Biochemist: The target is an oxidoreductase molybdopterin-binding domain-containing protein from Caldisericota.

Target sequence: MGEFKMPPGQKPSARLYPISVFGKPKEIDIDKYSVKITGLVKEEKIIPLKEILKLLKESVQFDIHCVDGWSYLGAVFSGIYPRTLFEEVSVLPEGKFVMVKNLDGYSTDLPLDFLLSDNSFLAYEIDGKPLDIANGYPLRLVVNGKYAYKDAKWVVEFEVIDEDIPGYWEKKGYSRKADVYENDRFEKK

Starting binder: SLIRRFIALLILLIKNGYSEEYAIALFEKFKEMDSADQRKQIKALKNRMRKNGIKLDEVEKLQ

Backbone model:
């Protein structure tokens, strides 16, 4: 990855602009909010948000890169690594990808090994403050080195799957790898 | 000071061949933060630099 430089076609932004296909949720029942791990796993898991918030808080610095050409640099996210939720999950041998699903019906996929790496993070705070709803409160998946349509706001499910299945924007022609330093915005025909 | 410590990290980035434009953008954000957030930024940037193989020996002598 090409850390600590502006990716091709990106300019710094002073703000993290929320962009949502379906608008932000008007209300979220925090007491009933959970994250499911489903699909190609031995047993499905349901992890209540309250249990996630009790886990040891970690922090990462990632840049957020909108495919439209703006970047929010040096954001300090607090939360947990997704691999912590997978620690006692037995993934079946065919499980190579994950579909990340949001409360609003948005989805995007990632290689499972990328989700479980240091380059994926489940955040509930940004720059020392809680995320606002428009930017993914209570739980946002942020990914390092990919365009922000690979982030998932209001995450409710990780479905383990056996192949690269396009999510919302990928179905519309946006890149499946979404590598920002390779200027990889659109899927080649 | 926190500003001096952050600038030392940015100079180290540039010495290691990273972008001046990027470093300037980080500083513009940093200088508007309160001291609690500045401390978090310094810690997070140091960790990110270490993950990228940057040795911090010379800047840690300033603490």
């Amino acid at each position: 990855m090409g850390e600590f430089k502006m990716p091709p076609g990106q300019k710094p932004s002073a703000r993290l602009y929320p962009i949502s296909v379906f608008g932000k949720p008007k209300e979220i029942d925090i007491d009933k909010y959970s994250v499911k791990i489903t699909g190609l796993v031995k047993e499905e898991k349901i992890i209540p948000l309250k249990e996630i918030l009790k886990l040891l808080k970690e922090s990462v610095q990632f840049d957020i890169h909108c495919v439209d050409g703006w970047s929010y640099l040096g954001a300090v996210f607090s939360g947990i690594y997704p691999r912590t939720l997978f620690e006692e999950v037995s993934v079946l041998p065919e499980g190579k990808f994950v579909m990340v699903k949001n409360l609003d019906g948005y989805s995007t996929d990632l290689p499972l090994d990328f989700l479980l790496s240091d380059n994926s993070f489940l955040a509930y705070e940004i720059d020392g403050k809680p995320l606002d709803i428009a930017n993914g409160y209570p739980l946002r998946l942020v990914v390092n080195g990919k365009y922000a349509y690979k982030d998932a706001k209001w995450v409710v499910e990780f479905e383990v799957i056996d192949e690269d299945i396009p999510g919302y924007w990928e179905k519309k022609g946006y890149s499946r790898k979404a590598d920002v330093y390779e200027n990889d915005r659109f899927e080649k025909k | 000071s926190l500003i001096r410590r952050f600038i030392a990290l940015l100079i180290l980035l540039i010495k290691n061949g990273y972008s001046e434009e990027y470093a300037i953008a980080l500083f513009e954000k940093f200088k508007e933060m309160d001291s609690a957030d500045q401390r978090k930024q310094i810690k997070a940037l140091k960790n990110r630099m270490r993950k990228n193989g940057i040795k911090l020996d010379e800047v840690e002598k300033l603490q």

Every structure and effect discussed here is a prediction, with no binding measurements behind it.

What happens if the binder takes isoleucine in place of Leu13, tyrosine in place of Gln41 and alanine in place of Asn52?

Structural biologist: Leu13 touches target Phe4, Gln41 hydrogen-bonds to target Gln61 and Gly74, and Asn52 meets target Glu3 and Phe4. The step is predicted to be harmful. Ile13 keeps Phe4, Tyr41 trades Gln61 for Val76, and Ala52 loses Glu3. Either loss could matter.

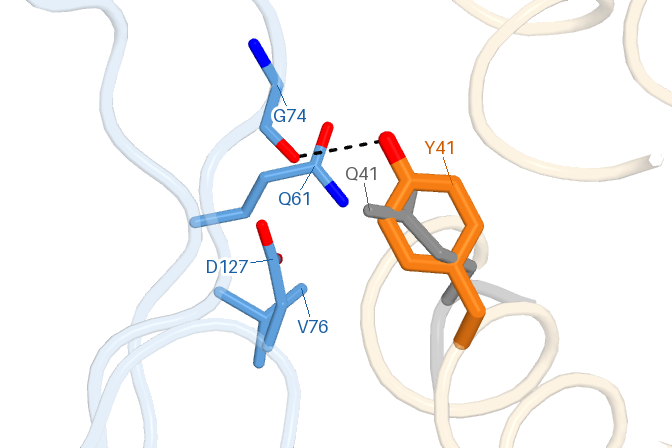
Tyrosine in place of Gln41 near target Gln61, Gly74 and Val76, with the old side chain gray, the new orange and the target blue. Throughout, dashed lines are the polar contacts of just the one model drawn; the text follows the consensus of the predictions, so the two can differ.

Biochemist: And isoleucine in place of Tyr18, with glycine in place of Ala44?

Structural biologist: Loop residue Tyr18 lies against target Glu3 and Phe4, and Ala44 against target Val76. These swaps are predicted to destabilize the complex. The Glu3 and Val76 contacts go, as does binder Ser19's backbone hydrogen bond to Phe4. Glycine may also loosen the third helix.

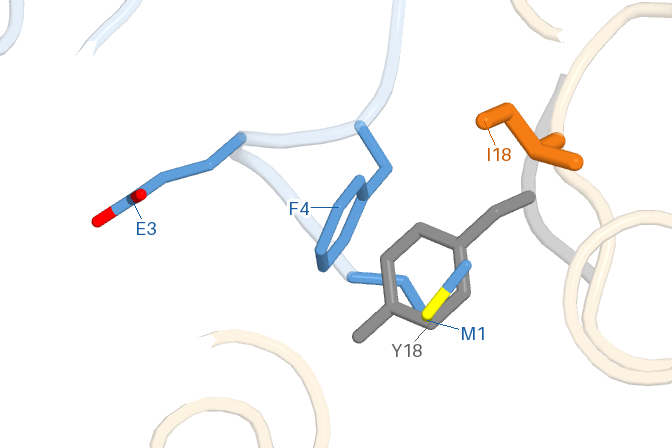
Isoleucine in place of Tyr18, with target Glu3 and Phe4.

Biochemist: What about tryptophan in place of Tyr18 and leucine in place of Tyr22?

Structural biologist: Tyr22, in the second helix, touches target Phe4, Lys5 and Leu73 and hydrogen-bonds to Asp63, while Tyr18 covers Glu3 and Phe4. The pair is predicted to be harmless, and the baseline stands. Trp18 keeps only Phe4 and Leu22 only Leu73, so the contacts don't explain this tolerance.

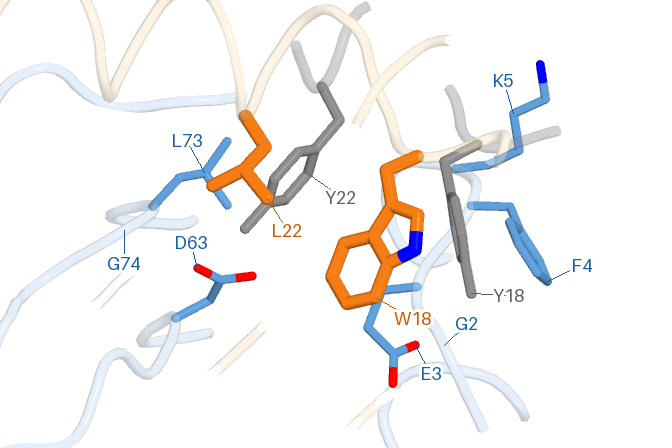
Leucine in place of Tyr22 and tryptophan in place of Tyr18, with target Phe4, Asp63 and Leu73.

Biochemist: Glycine in place of Met33 and glutamine in place of Asp37?

Structural biologist: Met33 has no lasting target contact, and Asp37 forms a salt bridge with target Lys129. This step is predicted to be helpful and becomes the baseline. Gln37 hydrogen-bonds to the backbone of target Asp127, where a neutral amide may fit better than another acid. Gly33, away from the interface, might ease its loop.

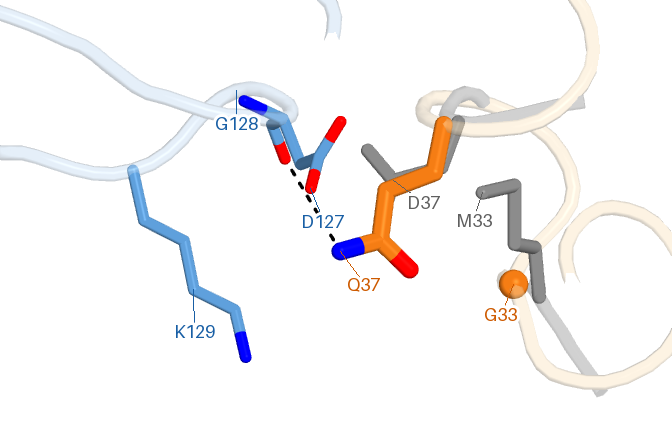
Glutamine in place of Asp37 and glycine in place of Met33, with target Asp127 and Lys129.

Biochemist: Suppose we put asparagine in place of Ser1, isoleucine in place of Leu13 and alanine in place of Asn52.

Structural biologist: Ser1 is off the interface, Leu13 meets target Phe4, and Asn52 both Glu3 and Phe4. Together the swaps are predicted to be harmful. Ile13 holds its contact, but Ala52 only grazes the target, suggesting it is too short.

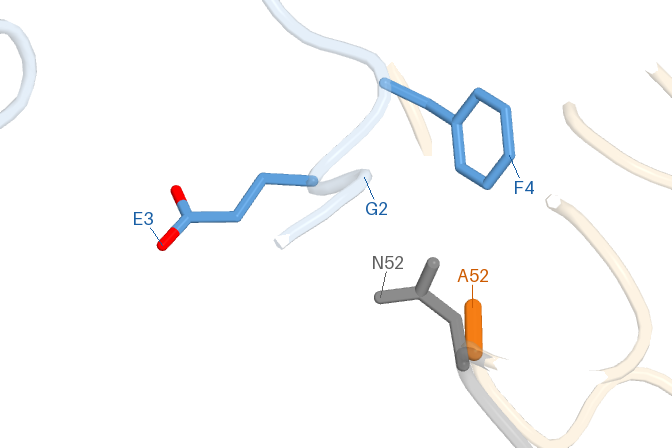
Alanine in place of Asn52, with target Glu3 and Phe4.

Biochemist: How about arginine in place of Ile7 and leucine in place of Lys40?

Structural biologist: Ile7 makes no regular target contact, and Lys40 rests on target Gly128. The pair is predicted to stabilize the complex, so both carry forward. Arg7 stays clear, while Leu40 reaches target Val76 and Asp127. Nonpolar packing on the valine is a plausible reason.

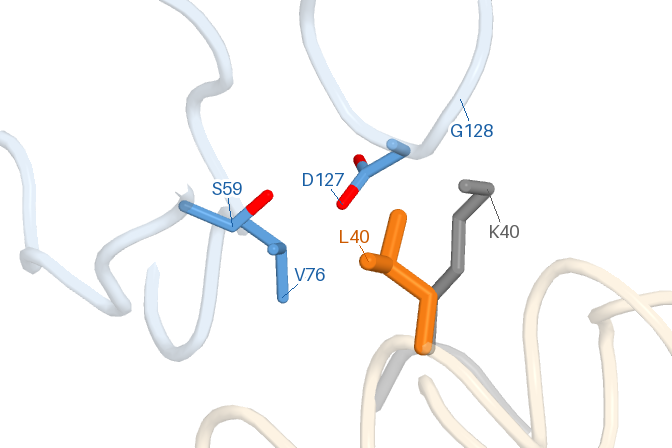
Leucine in place of Lys40, with target Val76, Asp127 and Gly128.

Biochemist: Phenylalanine in place of Tyr22, asparagine in place of Met49 and phenylalanine in place of Lys51?

Structural biologist: Tyr22 bonds to target Asp63, Met49 touches target Phe4, and Lys51 engages target Tyr81 and Asp118. The combination is predicted to be harmful. Phe22 loses Asp63, Asn49 hardly reaches Phe4, and Phe51 finds no partner. Since the design with Leu22 managed without Asp63, the other two losses seem likelier causes.

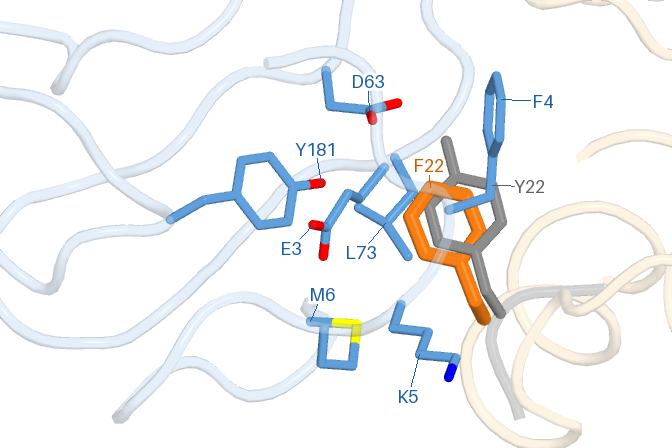
Phenylalanine in place of Tyr22, with target Phe4, Asp63 and Leu73.

Biochemist: What follows from arginine in place of Gln41 and valine in place of Leu45?

Structural biologist: Gln41 now only brushes the target, while Leu45 presses on target Phe4. This is predicted to destabilize the complex greatly. Arg41 pairs with target Asp127, binder Lys29 loses that same salt bridge, and Val45 meets Gln61 instead of Phe4. Competition for the acid and poorer cover of the ring may both contribute.

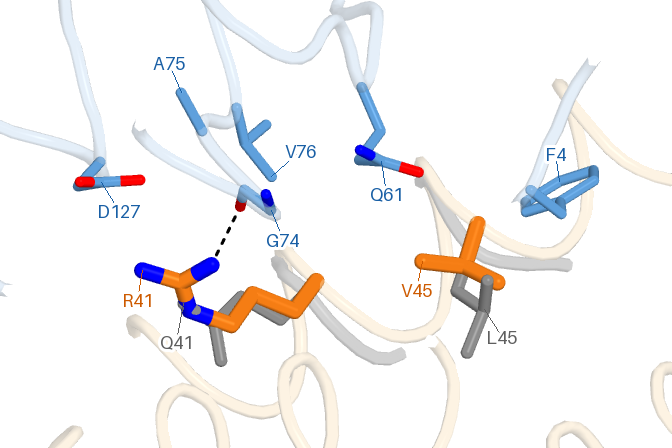
Arginine in place of Gln41 and valine in place of Leu45, with target Phe4, Gln61 and Asp127.

Biochemist: And methionine in place of Leu9, with leucine in place of Phe27?

Structural biologist: Neither original residue consistently touches the target. The swaps are predicted to be harmless but are not kept. Both replacements remain hydrophobic and off the interface, which probably explains it.

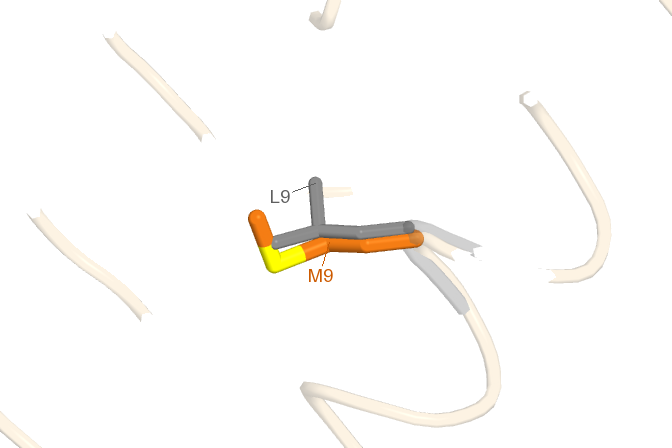
Methionine in place of Leu9, with no target residue close enough to draw.

Biochemist: Proline in place of Leu26, histidine in place of Lys29 and threonine in place of Leu40?

Structural biologist: Leu26 touches target Leu73, Lys29 engages target Tyr72, Gly74 and Asp127, and Leu40 covers Val76. The step is predicted to be very harmful. No reliable bound arrangement emerges, so new contacts cannot be read. Proline could break the second helix, and histidine would probably give up the salt bridge.

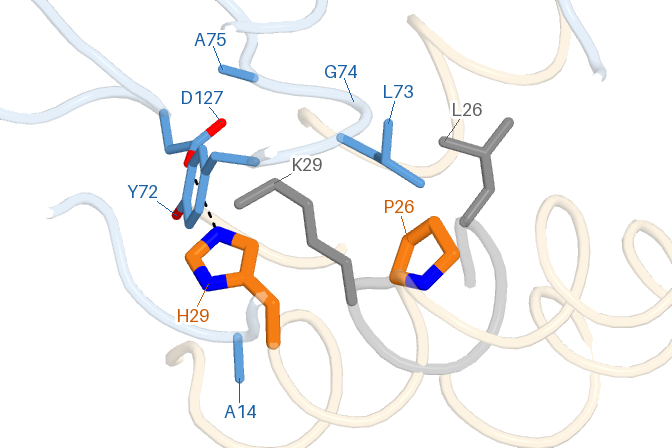
Histidine in place of Lys29 and proline in place of Leu26, with target Tyr72, Leu73 and Asp127.

Biochemist: What of tyrosine in place of Arg5, isoleucine in place of Leu13 and tyrosine in place of Gln41?

Structural biologist: Arg5 lies outside the interface, Leu13 touches target Phe4, and Gln41 skims target Gln61, Val76 and Asp127. The trio is predicted to be helpful and forms the new baseline. Tyr5 stays clear, Tyr41 settles against Val76 and Asp127, and binder Ile54 joins Ile13 on Phe4, so fuller packing may be responsible. Both earlier setbacks with Ile13 included Ala52, which points toward that alanine, though the baselines differed too.

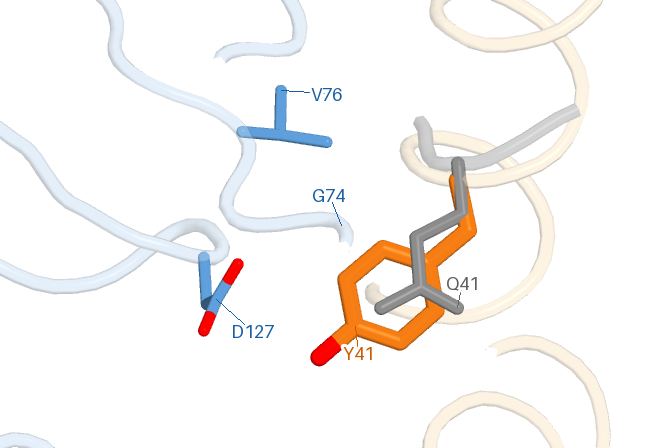
Tyrosine in place of Gln41, with target Gly74, Val76 and Asp127.

Biochemist: Glutamine in place of Tyr22, lysine in place of Leu45 and asparagine in place of Arg48?

Structural biologist: All three originals touch target Phe4. Tyr22 also bonds to target Asp63, and Arg48 bridges Glu3 and Asp63 and hydrogen-bonds to Gln61. These swaps are predicted to destabilize the complex severely. No replacement holds Phe4 or either acid, so the binder probably suffers from losing hydrophobic cover and charge pairing together.

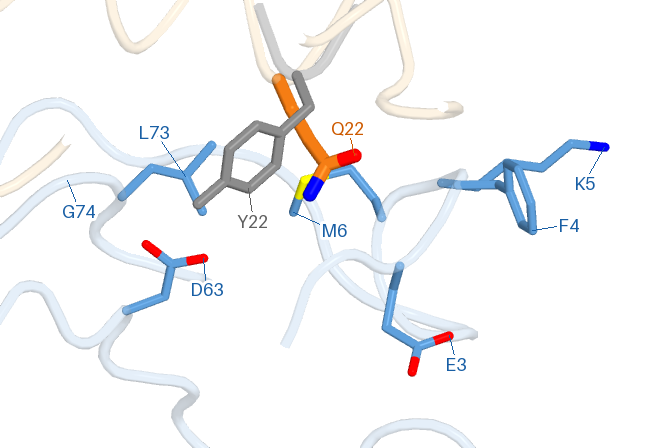
Glutamine in place of Tyr22, with target Phe4, Lys5, Asp63 and Leu73.

Biochemist: How do phenylalanine in place of Tyr41, glutamine in place of Ala44 and methionine in place of Asn52 fare?

Structural biologist: Tyr41 and Ala44 flank target Val76, and Asn52 meets target Glu3 and Phe4. The set is predicted to be harmful. Met52 keeps both contacts and Gln44 adds target Ser59, but Phe41 leaves Val76 and Asp127 for Gly74, and binder Lys51 loses target Asp118. The larger Gln44 may crowd the helix.

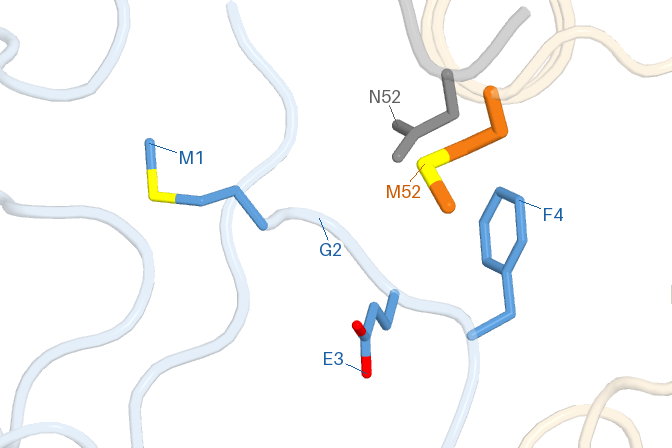
Methionine in place of Asn52, with target Glu3 and Phe4.

Biochemist: Phenylalanine in place of Leu40 and tyrosine in place of Arg48?

Structural biologist: Leu40 contacts target Val76 and Asp127, and Arg48 pairs with target Glu3 and Asp63. This step is predicted to destabilize the complex. Phe40 retains its partners, and Tyr48 reaches target Met1, Gly2 and Phe4. Both salt bridges vanish, along with binder Ser19's backbone bond, and the new contacts apparently cannot compensate.

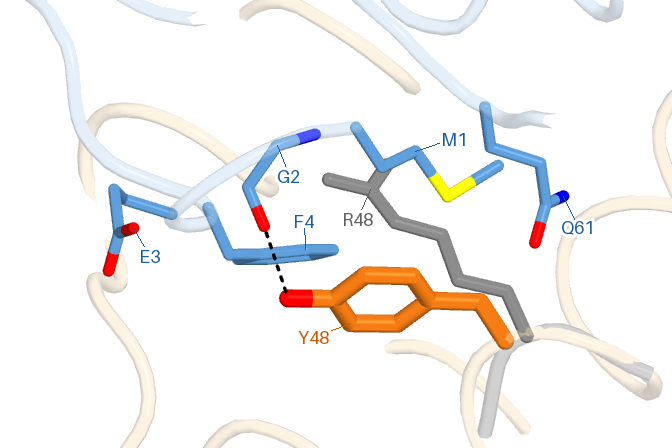
Tyrosine in place of Arg48, with the old binder overlaid on the new pose, near target Met1, Glu3 and Phe4.

Biochemist: And isoleucine in place of Tyr18, with tyrosine in place of Ala44?

Structural biologist: Tyr18 still touches target Glu3 and Phe4, and Ala44 target Val76. The pair is predicted to be harmful. Tyr44 adds target Ser59, but Ile18 loses Glu3, and Ser19's backbone bond breaks again. That bond survived with Trp18, hinting that a ring supports this loop.

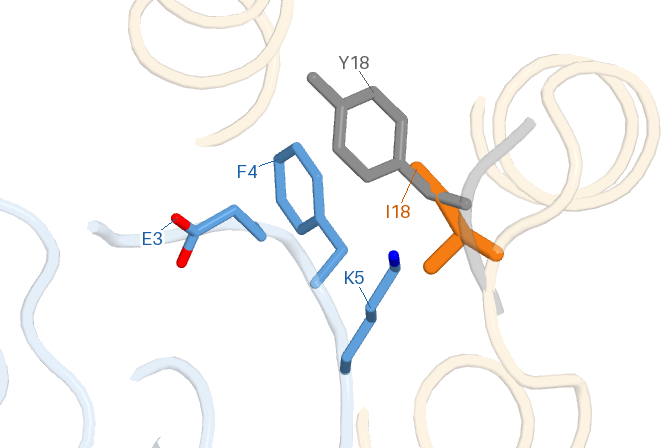
Isoleucine in place of Tyr18, with target Glu3, Phe4 and Lys5.

Biochemist: Which design comes out best, and what does this target want?

Structural biologist: The baseline carrying Tyr5, Arg7, Ile13, Gly33, Gln37, Leu40 and Tyr41 is predicted to form a far more stable complex than the start, with a confidently modelled interface.

Final binder: SLIRYFRALLILIIKNGYSEEYAIALFEKFKEGDSAQQRLYIKALKNRMRKNGIKLDEVEKLQ

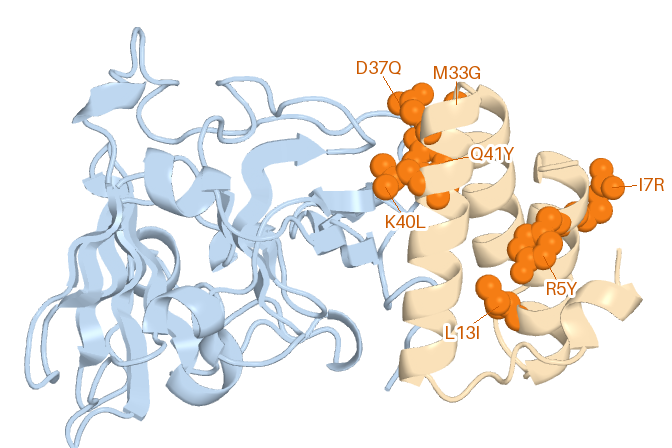
The final complex, target pale blue and binder pale orange, with side chains that differ from the start as orange spheres.

Structural biologist: The predictions favor surrounding target Phe4 with nonpolar binder residues at 13, 45, 49 and 54, plus a ring at 18, Ser19's backbone bond and Asn52. Tyr22 and Leu26 cover target Leu73, though position 22 allows some latitude. Target Val76 suits Leu40, Tyr41 and a small Ala44. The target's acids call for Arg48 at Glu3 and Asp63, Lys51 at Asp118, and Lys29 at Asp127, with neutral Gln37 alongside.

Because the swaps came in groups, individual blame is uncertain. Still, the predictions argue against short or polar replacements around Phe4, removing those positive charges, arginine at 41, glycine or bulk at 44, and proline within the second helix.